This post follows one nanobody against the HTH luxR-type domain-containing protein from *Sphingobacterium*.

Target sequence, possibly one domain of the protein: MLLNSDFEDIKMQIQKLHPDFFKRLSDKAIQKLTLLDQKYCTYLYLKMTTKQIAQALHVEPQSVRMFKYRLKQKFGLDKEVDLEDFLTNIK

Starting nanobody, numbered sequentially along the chain: QVQLQESGGGLVQAGGSLTLSCAVSGLVFIIRANGWFRQAPGKEREFVAAINNSDGSTYYTDSVKGRFTISRDNAKNTVFLQMNSLKPEDTAVYYCAAIILPINGRPTDEREYNYWGQGTQVTVSS

Every structure and every binding outcome below was computed, not measured, and any of them could be wrong.

## Trial 1: E112G/Y115L

The parent, meaning the best design so far, was the starting nanobody. Both swaps fell in CDR3, its third binding loop. Glu112 made a hydrogen bond from its backbone to the target's Gln52. The side chain of Tyr115 hydrogen-bonded to the backbone of target Leu46 and lay against target Lys47.

Our model estimated that E112G/Y115L greatly diminished binding, so the parent stayed. Neither new residue settled into a reliable position. Leucine cannot replace a side-chain hydrogen bond, which may explain part of the loss, but the trial could not separate the two swaps.

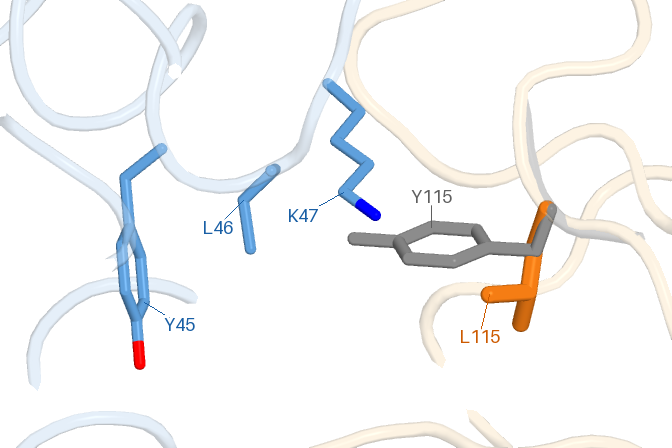
Close-up of Y115L laid onto the earlier design's pose, with the old side chain in gray, the new one in orange and target residues Tyr45, Leu46 and Lys47 in blue. These views use one predicted model apiece and draw its polar contacts as dashes; the description keeps to bonds found in a majority of the models.

## Trial 2: R32K/P102L

Arg32, in CDR1, only grazed the target's Asp6. Pro102, near the middle of CDR3, had no lasting contact with the target.

With R32K/P102L in place, the binder was predicted to outperform the parent, and it became the new parent. Lys32 found no stable partner, while Leu102 skimmed target Gln55. Its neighbors changed more: Ile103 now rested on target Lys51 and Gln52, and Leu101 gained a backbone hydrogen bond to Gln52 while losing touch with Met48. The added nonpolar contact from CDR3 probably helped, though the swaps were not tested apart.

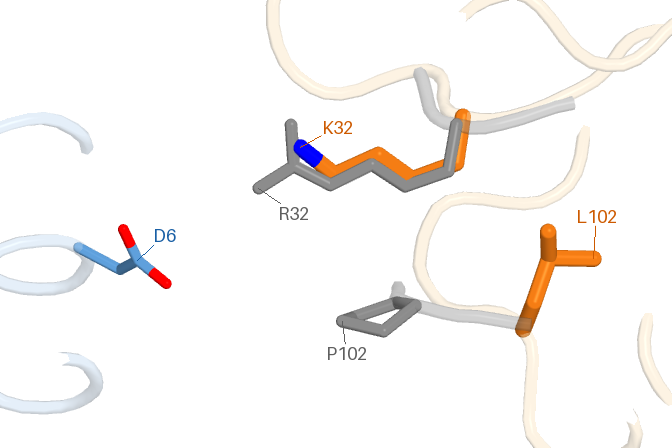
Close-up of P102L and R32K, with target residue Asp6.

## Trial 3: L101F

Leu101 in CDR3 sat against target Gln52 and Gln55, and its backbone hydrogen-bonded to Gln52.

Binding with L101F was predicted to improve by a large margin, and the swap was carried forward. Phe101 kept the backbone hydrogen bond and both old neighbors, and it also reached target Met48 and Ala56. Ile103 gained a backbone hydrogen bond to Gln55. The likely reason is size: the larger aromatic ring covered more of the target's surface than leucine could.

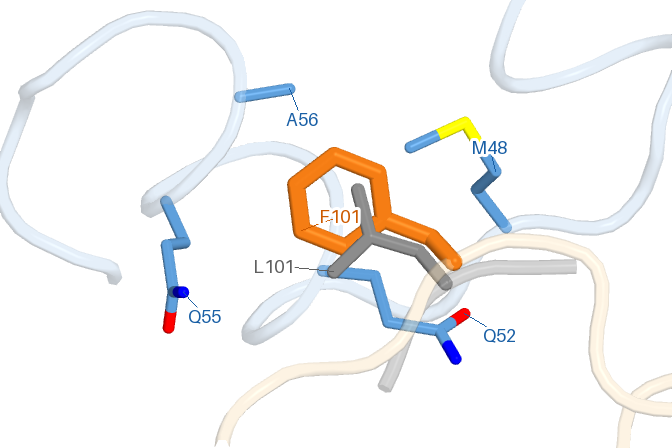
Close-up of L101F, with target residues Met48, Gln52, Gln55 and Ala56.

## Trial 4: K32R/Y115H

In the new parent, Lys32 lightly touched target Ser5. Tyr115 still hydrogen-bonded to the backbone of Leu46 and leaned on Lys47.

Against the parent, K32R/Y115H was predicted to leave the binder essentially unchanged, so the parent was kept. Arg32 hydrogen-bonded to the backbone of target Leu3 and touched Asn4, which Phe101 and the backbone of Leu102 also reached. Ile103 lost its hydrogen bond to Gln55. His115 kept both of Tyr115's contacts, plausibly because it too is a polar ring.

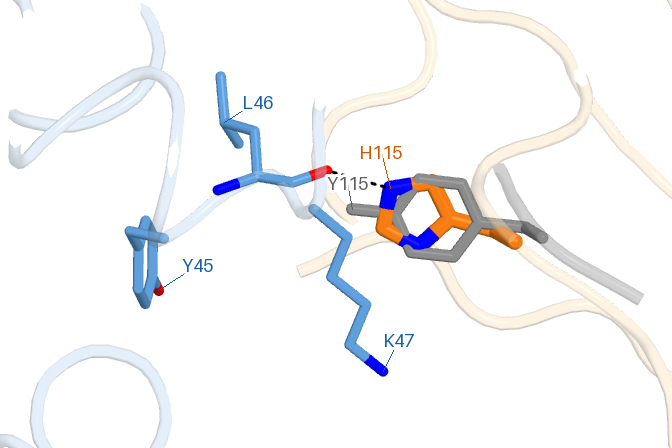
Close-up of Y115H, with target residues Tyr45, Leu46 and Lys47.

## Trial 5: S54D/F101L

Ser54, in CDR2, had no steady contact with the target. Phe101 covered Met48, Gln52, Gln55 and Ala56, with its backbone bonded to Gln52.

We looked at S54D/F101L next. The predicted call: binding strongly reduced, parent retained. Asp54 touched nothing either. Leu101 held on to Gln52 and Gln55 but lost Met48 and Ala56, and Ile103's backbone hydrogen bond disappeared. Since Trial 3 had tested the reverse swap alone, the smaller side chain at 101 probably did much of the damage, though S54D may have contributed.

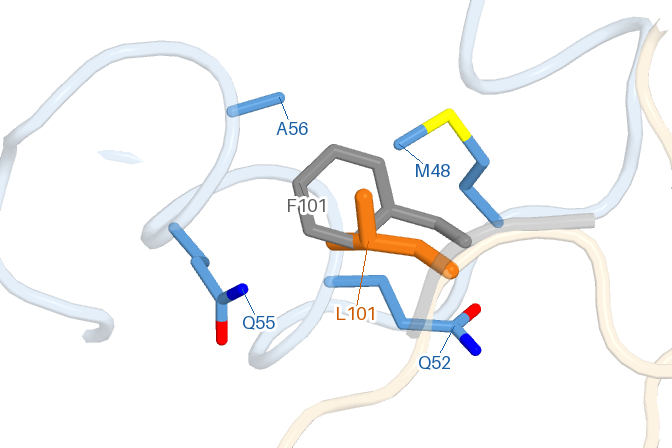
Close-up of F101L, with target residues Met48, Gln52, Gln55 and Ala56.

## Trial 6: V28I/K32A

Both swaps were in CDR1. Val28 had no stable target contact, and Lys32 made only its light touch on Ser5.

Our model estimated that V28I/K32A diminished binding, and the parent stayed in place. Neither Ile28 nor Ala32 made a lasting contact. Alanine removes the positive charge at 32, which may matter with target Asp6 nearby, but V28I could also have played a part.

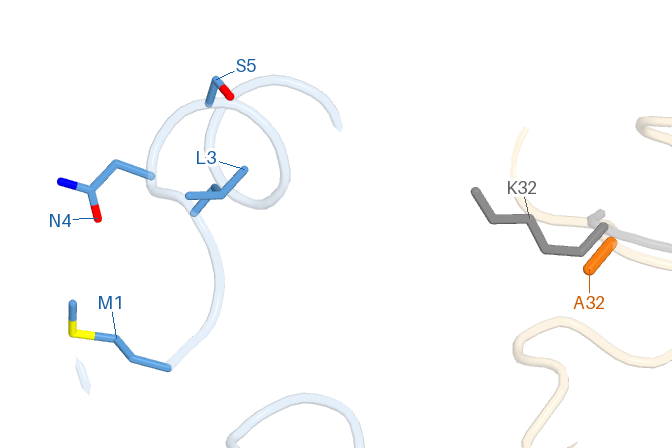
Close-up of K32A, with target residues Met1, Leu3, Asn4 and Ser5.

## Trial 7: I30Y/L102Y

Ile30, in CDR1, rested on target Leu46. Leu102, in CDR3, just reached Gln55.

With I30Y/L102Y in place, the binder was predicted to underperform the parent badly, so neither swap was kept. The model could not place either tyrosine with confidence. Two larger, more polar side chains may have been hard to fit here, but nothing in this trial shows which one did the harm.

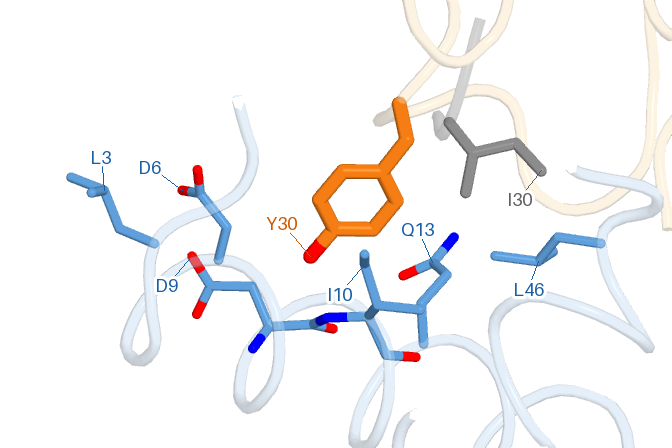
Close-up of I30Y, with target residues Leu3, Asp6, Asp9, Ile10, Gln13 and Leu46.

## Trial 8: I31Y/K32R

Ile31, in CDR1, had no steady contact with the target, and its neighbor Lys32 touched Ser5 only weakly.

Binding with I31Y/K32R was predicted to worsen sharply, and the parent was unchanged. Tyr31 made no stable contact, and Arg32 shifted its light touch to Asp6. Those contacts do not explain so large a drop. K32R had looked harmless beside Y115H, so suspicion falls on the bulkier residue at 31.

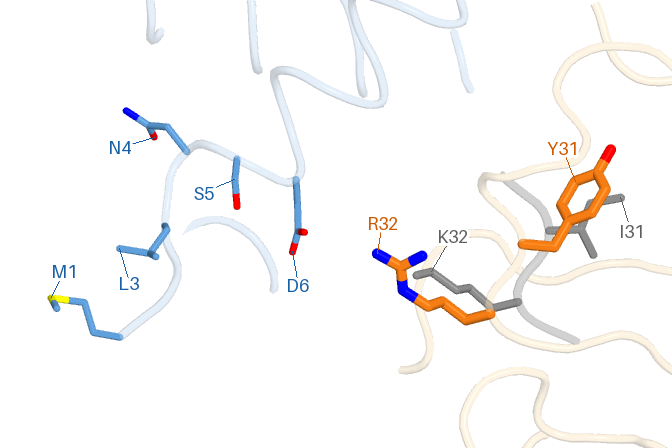
Close-up of K32R and I31Y, with target residues Met1, Leu3, Asn4, Ser5 and Asp6.

## Trial 9: I99T/R111S

These two CDR3 residues sat at the margins of the interface. Ile99 made slight contact with target Gln52, and Arg111 with target Thr49.

Against the parent, I99T/R111S was predicted to leave the binder about as good as before, so the parent carried on. Thr99 and Ser111 kept the same slight contacts. With so little interaction at either position, a change in polarity or charge probably had little to disturb.

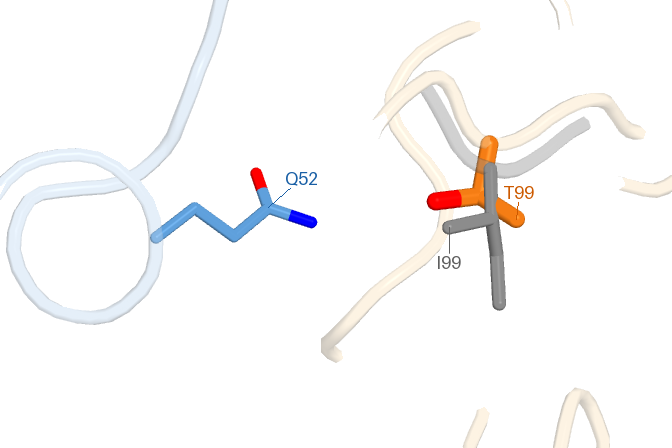
Close-up of I99T, with target residue Gln52.

## Trial 10: F101W/I103L

Phe101 had its broad contact with Met48, Gln52, Gln55 and Ala56. Ile103 lay on Lys51, Gln52 and Gln55, with a backbone hydrogen bond to Gln55.

We turned to F101W/I103L. The predicted call: almost no effect on binding, and no new parent. Trp101 kept Phe101's contacts and added Leu2 and a hydrogen bond to Gln55, while Leu103 preserved everything Ile103 had done. Both swaps kept large, mostly nonpolar side chains, which may be why binding held. The contacts do not show why Trp101's extras brought no gain.

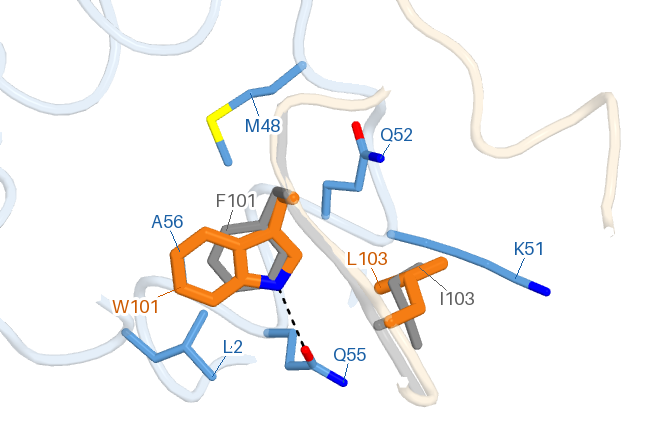
Close-up of F101W and I103L, with target residues Leu2, Met48, Lys51, Gln52, Gln55 and Ala56.

## Trial 11: N114D

Asn114, late in CDR3, used its side chain to hydrogen-bond both to the backbone of target Lys47 and to Gln52.

Our model estimated that N114D severely diminished binding, and the parent remained. Asp114 had no dependable placement. Aspartate is about the same size as asparagine but swaps a neutral amide for a negative charge, so it was probably a poor stand-in for the paired hydrogen bonds.

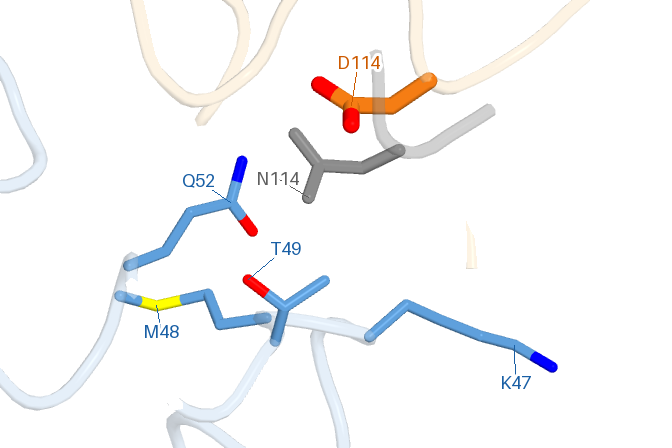
Close-up of N114D, with target residues Lys47, Met48, Thr49 and Gln52.

## Trial 12: K32R/R111K

Lys32 met Ser5 lightly, and Arg111 did the same with Thr49.

With K32R/R111K in place, the binder was predicted to match the parent, which was kept. Arg32 lost its steady contact altogether, while Lys111 still grazed Thr49. Each swap exchanged one positively charged side chain for another, which likely explains the small effect.

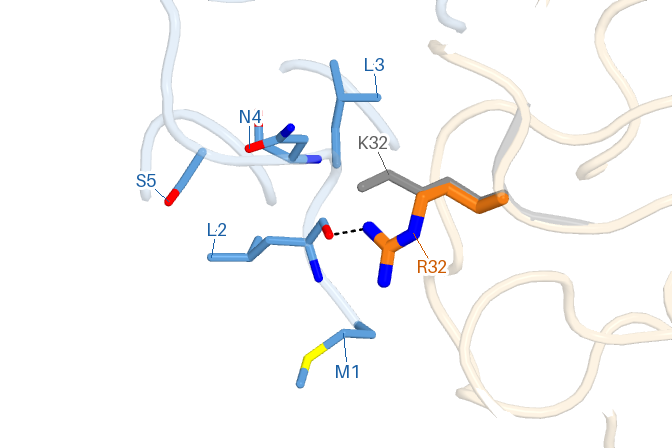
Close-up of K32R, with target residues Met1, Leu2, Leu3, Asn4 and Ser5.

## Trial 13: L102N

Leu102 had only a marginal contact with Gln55, between two much busier neighbors, Phe101 and Ile103.

Binding with L102N was predicted to worsen, and leucine was retained. Asn102 did form a hydrogen bond to Gln55. However, Phe101 lost its contact with Gln55, and Ile103 came away from Lys51 and Gln52. The new polar contact probably did not make up for the nonpolar coverage lost on either side.

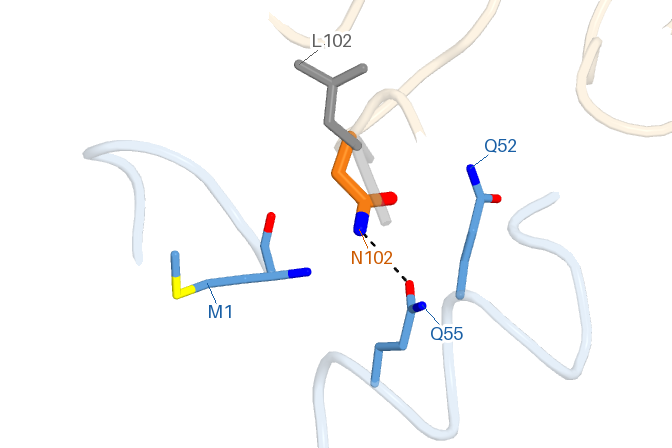
Close-up of L102N, with target residues Met1, Gln52 and Gln55.

## Trial 14: I103N/Y115L

Ile103 covered Lys51, Gln52 and Gln55, and its backbone bonded to Gln55. Tyr115 held the backbone of Leu46 and lay along Lys47.

Against the parent, I103N/Y115L was predicted to leave a much poorer binder, so both swaps were dropped. Neither new side chain could be placed reliably. Asparagine gives up nonpolar surface and leucine gives up a hydrogen bond, so either loss could have hurt. Their shares remain unknown.

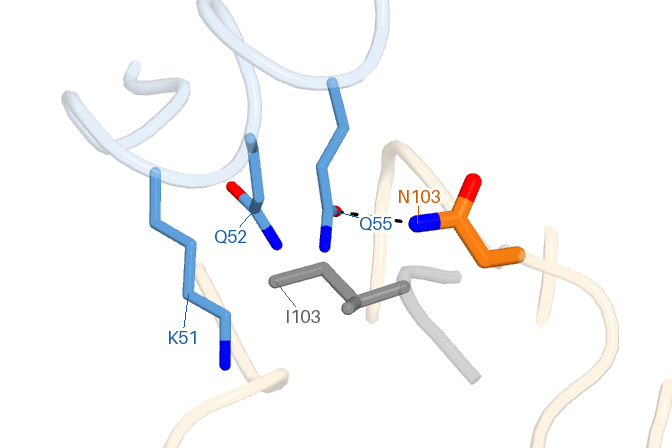
Close-up of I103N, with target residues Lys51, Gln52 and Gln55.

## Trial 15: F101I/Y115H

Phe101 still spanned Met48, Gln52, Gln55 and Ala56, and Tyr115 still held Leu46 and Lys47.

We examined F101I/Y115H. The predicted call: binding greatly reduced, parent unchanged. Ile101 touched only Gln52, and its backbone hydrogen bond was gone. His115 kept Tyr115's contacts, while Gln1 lost its hydrogen bond to the backbone of Tyr45 and Ile103 lost its own to Gln55. Y115H had been tolerated beside K32R, so the missing aromatic ring at 101 is the likelier cause.

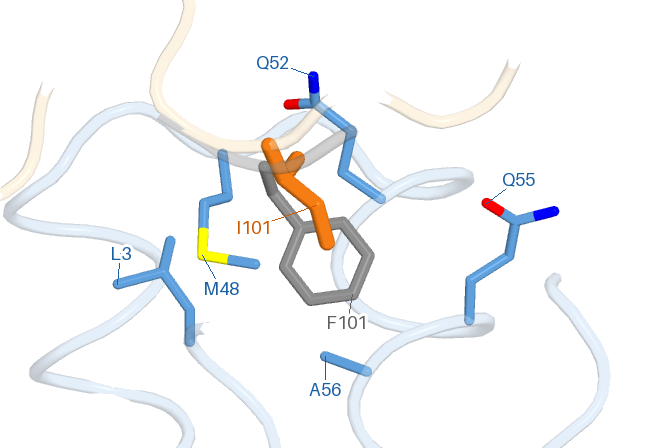
Close-up of F101I, with target residues Leu3, Met48, Gln52, Gln55 and Ala56.

## Trial 16: I31F

Ile31 had no lasting contact with the target, and this time it was changed alone.

Our model estimated that I31F strongly diminished binding, and isoleucine stayed. Phe31 did not touch the target steadily either. The losses came elsewhere: Gln1 gave up its contacts with Tyr45, and Ile103 its backbone hydrogen bond to Gln55. The larger aromatic side chain may have disturbed the binder's own structure, an effect that contacts alone cannot confirm.

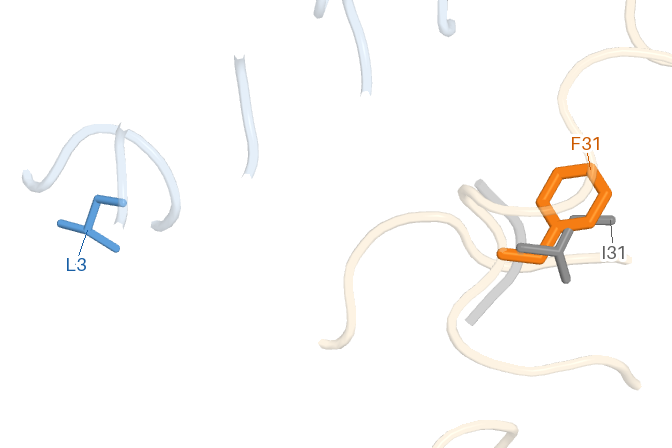
Close-up of I31F, with target residue Leu3.

## Trial 17: I30T

Ile30 offered the target one nonpolar contact, against Leu46.

With I30T in place, the binder was predicted to perform on a par with the parent, so the parent was kept. Thr30 lost the contact with Leu46. Lys32, meanwhile, settled on Asn4 and Ser5 and hydrogen-bonded to Ser5. Those polar gains may have balanced the nonpolar loss.

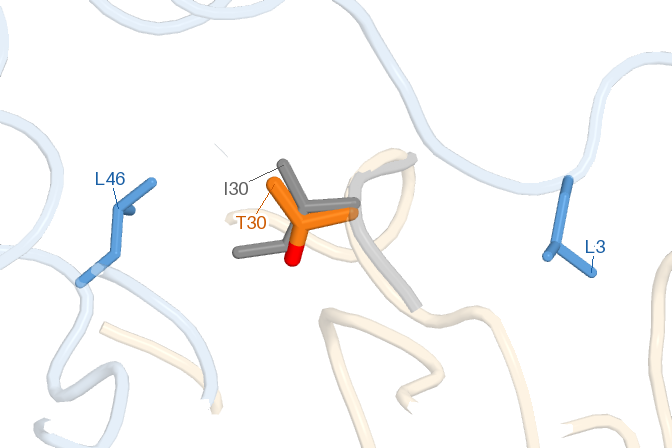
Close-up of I30T, with target residues Leu3 and Leu46.

## Trial 18: I103L/Y115D

Ile103 lay on Lys51, Gln52 and Gln55 with its backbone bonded to Gln55, and Tyr115 bonded to the backbone of Leu46 beside Lys47.

Binding with I103L/Y115D was predicted to improve, and the pair became the new parent. Leu103 kept its side-chain contacts but lost the backbone hydrogen bond. Asp115 gave up Leu46 and formed a salt bridge with Lys47, and Lys32 gained contacts with Asn4 and Ser5. The attraction of opposite charges at Lys47 is a plausible reason. I103L had been neutral beside F101W, which hints at Y115D without proving it.

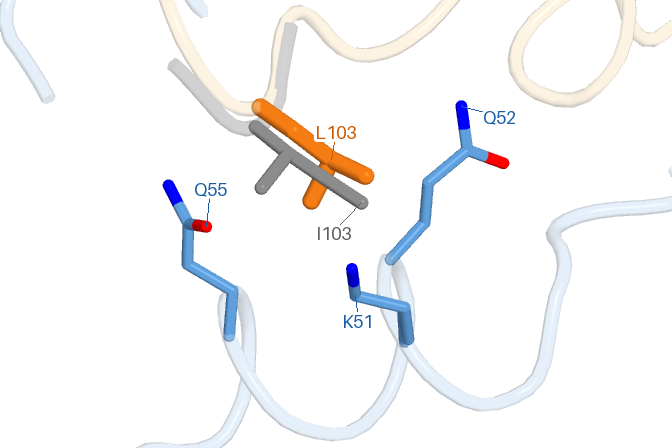
Close-up of I103L, with target residues Lys51, Gln52 and Gln55.

## The best design

The overall best was the Trial 18 design, predicted to bind far better than the starting nanobody. It carried R32K, L101F, P102L, I103L and Y115D.

Final nanobody: QVQLQESGGGLVQAGGSLTLSCAVSGLVFIIKANGWFRQAPGKEREFVAAINNSDGSTYYTDSVKGRFTISRDNAKNTVFLQMNSLKPEDTAVYYCAAIIFLLNGRPTDEREYNDWGQGTQVTVSS

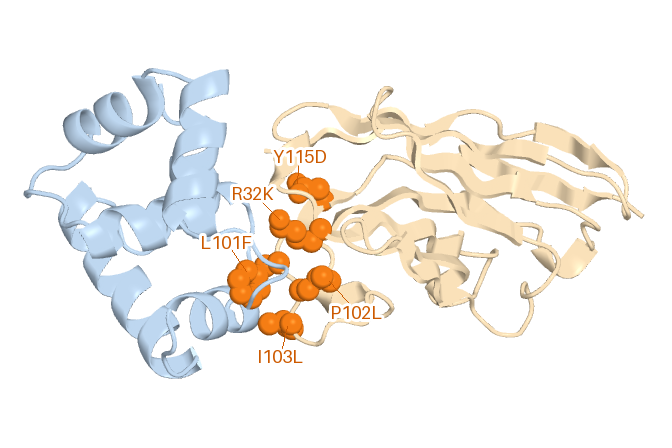
The whole final complex, with the target in pale blue, the binder in pale orange and the side chains that differ from the start as orange spheres.

## What this target wants from a binder

The predictions favor a CDR3 that lays nonpolar side chains across the target's Met48, Lys51, Gln52, Gln55 and Ala56. Position 101 carried the clearest lesson: it wanted a large aromatic. Phenylalanine clearly beat leucine, tryptophan seemed equivalent, and isoleucine appeared too small. Position 103 suited leucine or isoleucine, while asparagine appeared only in a failed pair. At 102, leucine was better than asparagine.

Asn114 is best left alone, since even aspartate was costly. Position 115 seems to need a polar group facing Lys47 and Leu46. Aspartate came with a gain and histidine looked tolerable, while leucine appeared only in poor pairs.

In CDR1, a positive charge at 32 looks sensible, with lysine and arginine roughly interchangeable. Position 30 tolerated threonine. Position 31 is the one to treat with care: it never touched the target steadily, yet phenylalanine there was costly, and tyrosine fared badly in a pair.